Client: My target is a transposase DDE domain protein from Mycobacteriales: MAIDMIDELTEWGRIPPVVVADAGYGDTTAFRLALTERGIDYVVAVKGATSAHPGDAVPETAAYSGRGRPSTPRYGPHTTCKDLVLAAGRKSLRTVTWRKGSKTDPTNPTAAMRSRFAVLRVRPANRDIPRAEDGTLPAVWLLAEWPTGADEPTDYWLSTLPADTPLPELVRLAKIRWRVEHDYRELKTGLGLDHFEGRSWLGHHHATLVTAAHLFLTTLRLTAPKAAGQD

The starting minibinder is: GMSAGEREEAERERRIAELSEDLTGLIVRLVLTKIRAEEAERRGEREEAERLKEEAERLEFYIMFTMQMIAFLKY

Where do they meet?

Consultant: Two binder helices cover a largely hydrophobic surface. The first lies against target L193, F196, L209 and L217; the second reaches target L9, P16, V180 and Y184. All structures and binding effects here are computed, not measured.

Client: The first round tries V31E and R58P. What happens?

Consultant: Binder V31 touches target L193, W201 and L209, while binder R58 meets target M5 and salt-bridges E8. Predicted binding is reduced, and no reliable pose emerges. Burying a charge or putting proline in a helix could each be responsible.

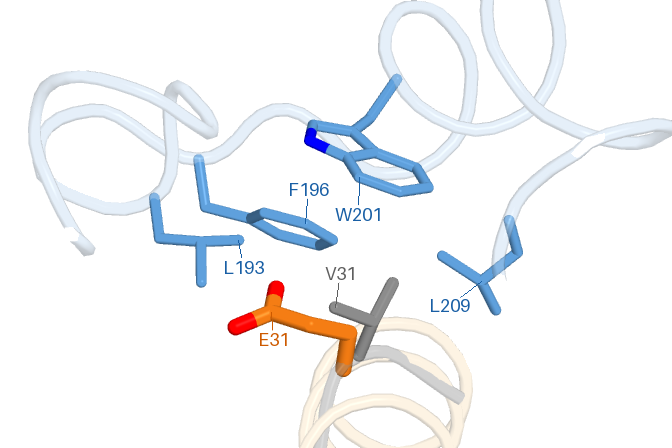
V31E overlaid on the parent's pose near target L193, W201 and L209, with the old side chain gray, the new one orange and target residues blue. The close-ups each come from a single predicted structure, whose polar contacts are dashed; only those that persist from model to model count as bonds in the text.

Client: What about D22E with F65M?

Consultant: Binder D22 pairs with target R14; binder F65 nestles among target I6, L9, P16 and V19. Predicted binding is essentially unchanged. Glutamate keeps the salt bridge and methionine still reaches target L9 and P16, apparently preserving enough of the chemistry. Neither is kept.

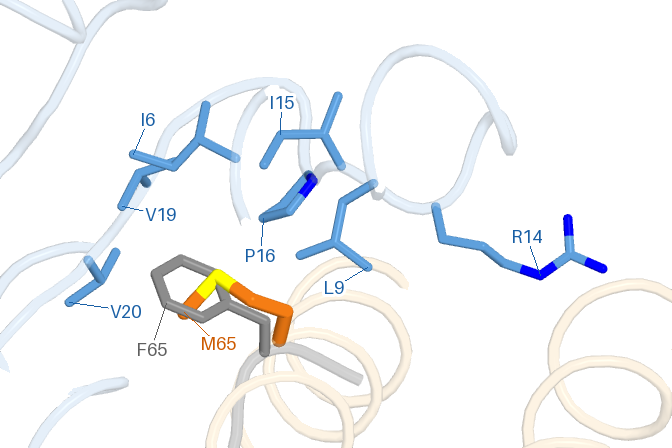
F65M beside target I6, L9, P16 and V19.

Client: And F65Q with K74I?

Consultant: Binder F65 occupies that hydrophobic patch, and K74 hydrogen-bonds to the target's R221 backbone. The pair is expected to hurt. The binder cannot be placed with confidence, but a polar amide in the patch or the loss of lysine's bond could explain it.

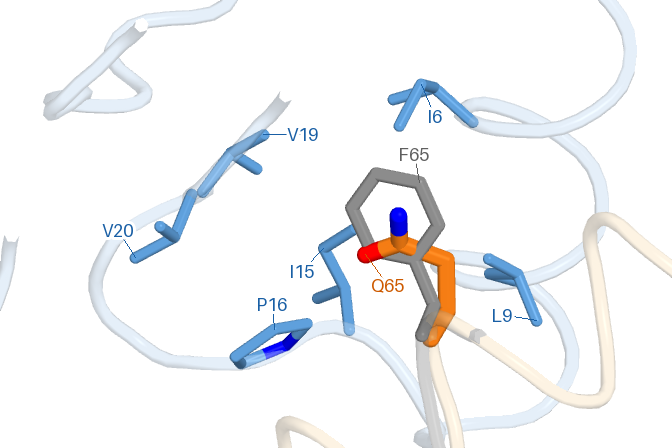
F65Q beside target I6, L9, P16 and V19.

Client: How do A71L and F72Q fare?

Consultant: On the second helix, A71 only grazes target I176 and V180, while F72 rests against target P17 and L173. This variant scores far above the start and becomes the parent sequence. Leucine contacts target I176, R179, V180 and L222; glutamine meets target L173 and I176 and hydrogen-bonds to the V18 backbone. Filling a gap and satisfying a backbone polar group may both contribute.

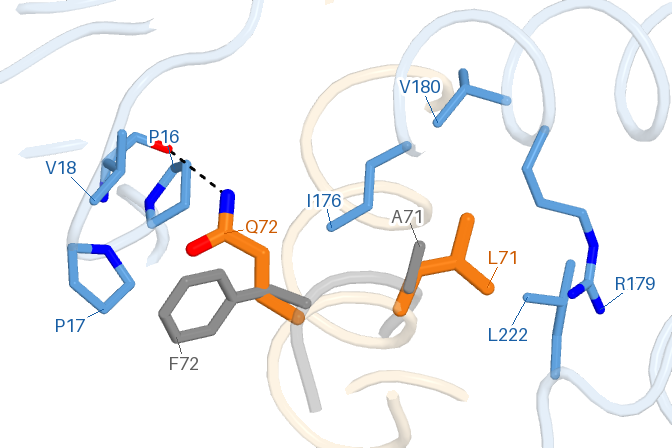
A71L and F72Q among target V18, I176, R179, V180 and L222.

Client: From that parent, what do V31A and E38V do?

Consultant: Binder V31 touches target L193 and L209, and binder E38 touches target F196. The substitutions are predicted to be neutral and are not retained. Alanine makes only glancing contact and valine none that persists, suggesting the original contacts contribute little.

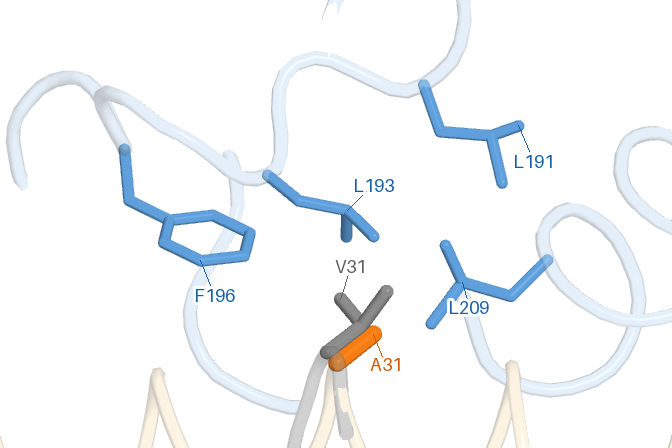
V31A near target L193, F196 and L209.

Client: E13Y and V28W?

Consultant: Binder E13 lies against target P225, and binder V28 against target H206, L209 and V210. The calculation disfavors the pair. Tyrosine reaches target A224, A227 and Q230, and tryptophan trades target V210 for L202. Binder S20 loses its bond to the target's L222 backbone, so the added bulk may displace the first helix.

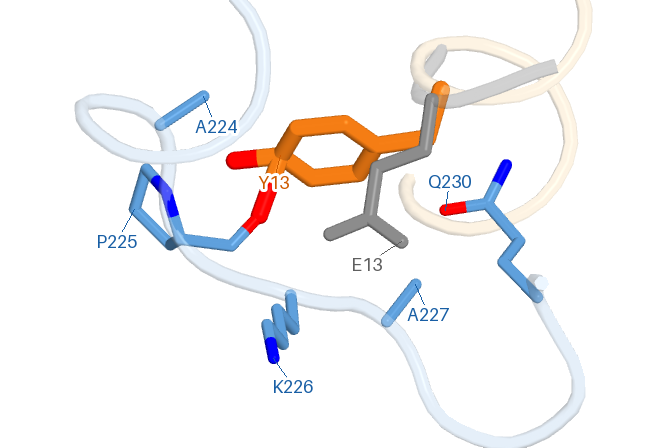
E13Y near target A224, P225, A227 and Q230.

Client: What of E38Y with K74Y?

Consultant: Binder E38 contacts target F196, and binder K74 now bonds to the backbones of target R221 and T223. The variant scores below the parent sequence. Y38 keeps target F196, while Y74 bonds to target R221 and touches A224. Losing the bond to target T223, along with binder S20's bond, may outweigh the new contact.

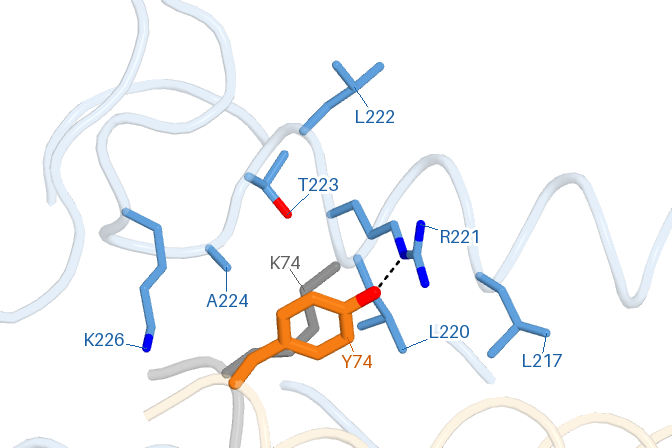
K74Y beside target R221, T223 and A224.

Client: Next comes K34A with Y62E.

Consultant: Binder K34 leans on target F196; binder Y62 covers target M5, L9 and W12 and hydrogen-bonds to E8. Predicted binding is greatly reduced. The pose shifts, leaving alanine by target L202 and glutamate with only target L9. Replacing an aromatic ring with a negative charge near target E8 is a plausible cause, though not an isolated one.

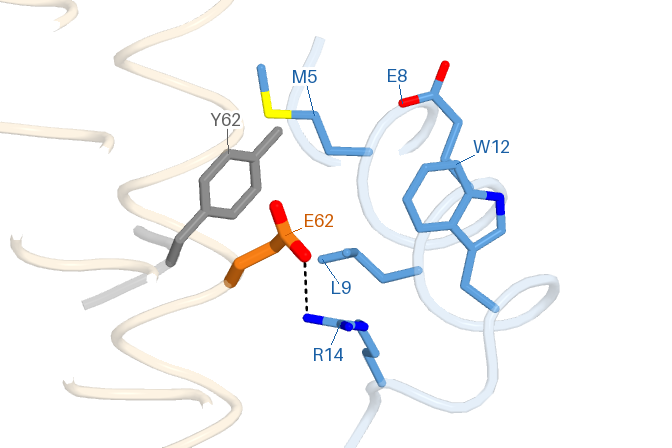
Y62E among target M5, E8, L9 and W12.

Client: And K34G with K74N?

Consultant: These lysines contact target F196 and the target's R221 and T223 backbones, respectively. The pair is predicted to be deleterious. Glycine has no lasting contact, and asparagine merely brushes target L222. Asparagine is probably too short for lysine's bonds, and glycine may loosen the helix.

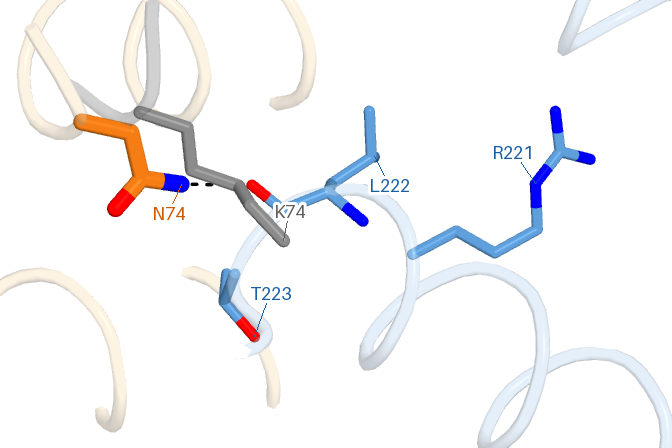
K74N near target R221, L222 and T223.

Client: What happens with V31E and M64W?

Consultant: Binder V31 sits against target L193 and L209, and binder M64 against target V180. This round scores far below the parent sequence. Yet glutamate bonds to target Y184 and K188, and tryptophan adds target V20 and R177. Those gains do not explain the result; the cost of burying charge or fitting a large ring might.

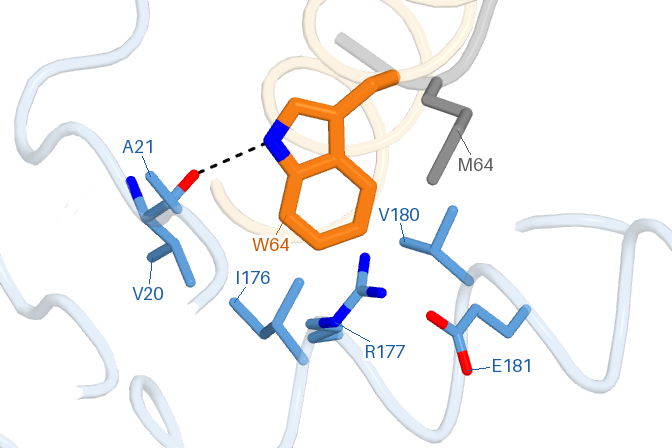
M64W among target V20, R177 and V180.

Client: T24Y and R42N?

Consultant: Binder T24 skims target V210, A213, H214 and L217; binder R42 has no consistent target partner. These substitutions are expected to hurt. Tyrosine presses against target A213, H214 and L217, while asparagine stays unengaged. Binder I16 loses target T223 and A224, perhaps because the ring nudges the helix outward.

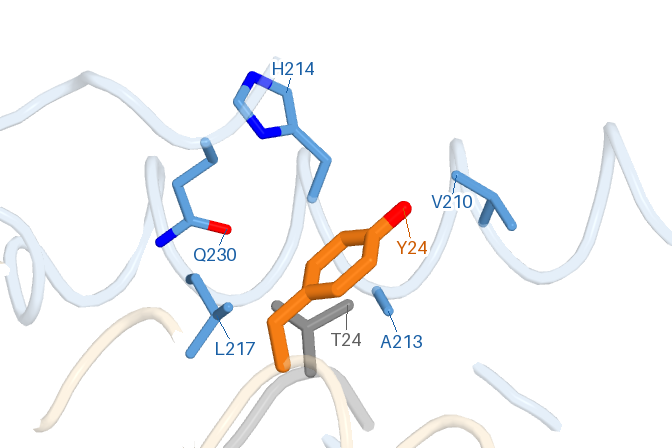
T24Y beside target A213, H214 and L217.

Client: How about V28W with V31M?

Consultant: Between them, these valines touch target L193, H206, L209 and V210. Predicted binding is reduced. Methionine keeps valine's partners, tryptophan loses target L209, and binder I16 and S20 lose contacts. As with the earlier V28W, crowding is plausible.

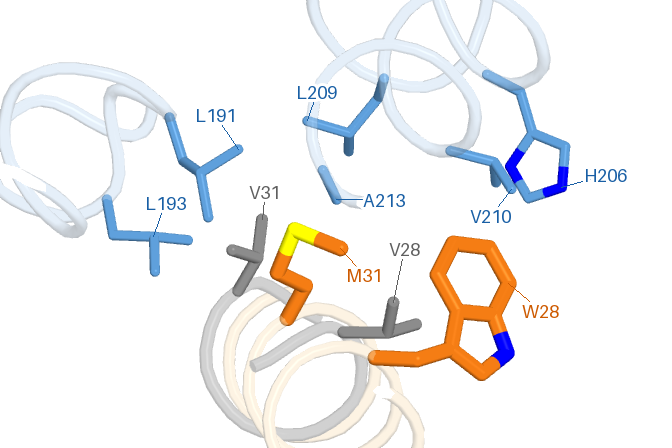
V28W and V31M near target L193, H206, L209 and V210.

Client: Q72M together with K74Y?

Consultant: Both original residues bond to target backbone: Q72 at V18, and K74 at R221 and T223. The calculation strongly disfavors this pair. Methionine touches target P16 and V18 without that bond, while tyrosine bonds to target R221 and meets L220 and A224. The drop exceeds that of the other K74Y round, hinting that glutamine's bond matters.

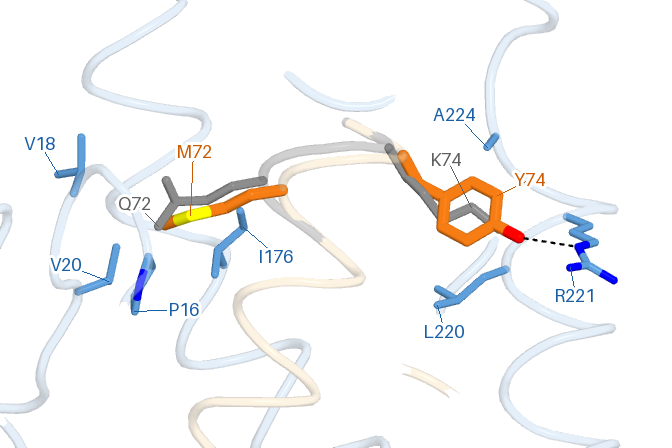
Q72M and K74Y near target P16, V18, R221 and A224.

Client: And E13F with Q72I?

Consultant: Binder E13 touches target P225; binder Q72 meets target L173 and I176 besides bonding to V18. Predicted binding is sharply reduced. Both replacements keep the packing partners, but isoleucine's side chain cannot hydrogen-bond. That again points to glutamine's amide, although neither round changes it alone.

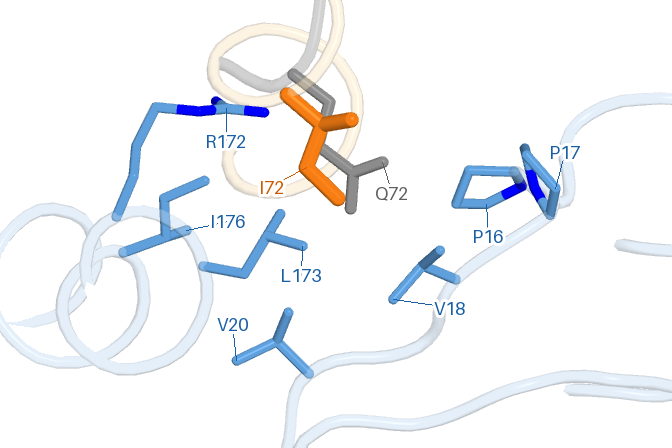
Q72I among target V18, L173 and I176.

Client: What do D22L and I70P do?

Consultant: Binder D22 salt-bridges target R14, and binder I70 rests on target L222. The pair is predicted to be highly deleterious. The binder shifts, with leucine merely touching target R14 and proline meeting target L220. A lost charge pair and a distorted second helix are both likely contributors.

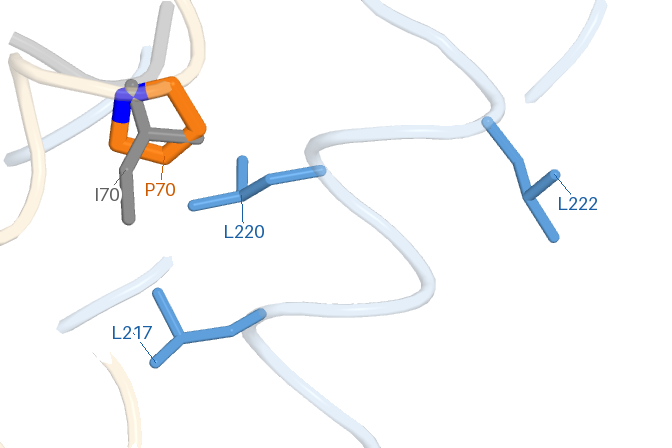
I70P near target L217, L220 and L222.

Client: M69Y and Y75Q?

Consultant: Binder M69 lies along target R14, I15 and P16, and the backbone of the binder's terminal Y75 bonds to target R172. Predicted binding is greatly improved, making this the new parent sequence. Y69 extends the coverage to target P17, while Q75 rests against target R172. The ring may suit this proline-rich loop, but the two effects cannot be separated.

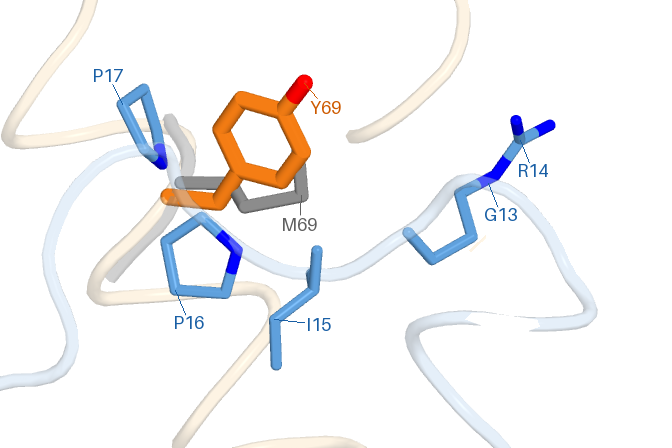
M69Y along target R14, I15, P16 and P17.

Client: What about I16M with E39D?

Consultant: Binder I16 touches target T223 and A224; binder E39 has no stable target contact. The variant scores about level with the parent sequence, which stays. Methionine keeps only target A224, aspartate remains unengaged, and binder K74 loses its bond to target T223, so those T223 contacts seem dispensable.

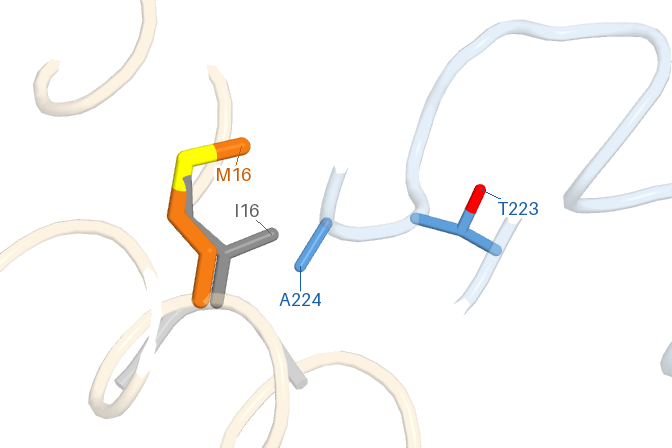
I16M beside target T223 and A224.

Client: Which design comes out best overall?

Consultant: The one carrying M69Y, A71L, F72Q and Y75Q, which scores far above the start and has a confidently modelled interface: GMSAGEREEAERERRIAELSEDLTGLIVRLVLTKIRAEEAERRGEREEAERLKEEAERLEFYIMFTMQYILQLKQ

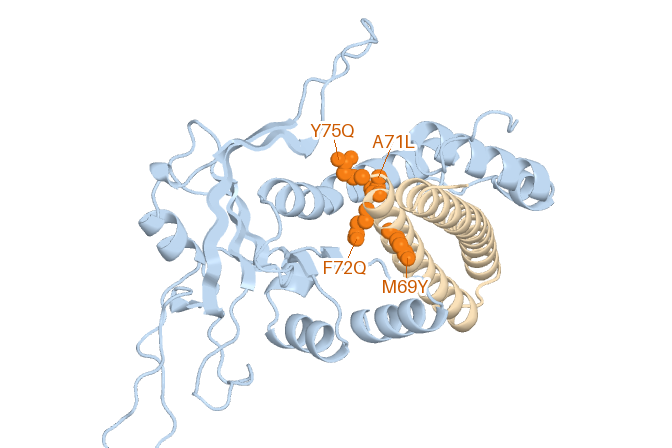
The final complex, with the target pale blue, the binder pale orange and side chains that differ from the start as orange spheres.

Client: So what does this target want from a binder?

Consultant: The predictions favor hydrophobic coverage combined with hydrogen bonds to the target's backbone. On the binder's second helix, that means aromatic F61, Y62 and Y69 against the target's N-terminal helix and loop, a hydrophobic residue at 65, and M64, M67 and L71 along the target surface from I176 to Y184. Binder S20, Q68, Q72 and K74 supply the backbone bonds, and an acid at binder position 22 pairs with target R14.

On the first helix, they favor modest side chains at 24, 28 and 31. They disfavor large rings at 24 or 28, negative charge at 31 or 62, nonpolar replacements for Q72, losing K74, and proline or glycine within the helices. Because every round pairs two substitutions, each single-position preference remains an inference.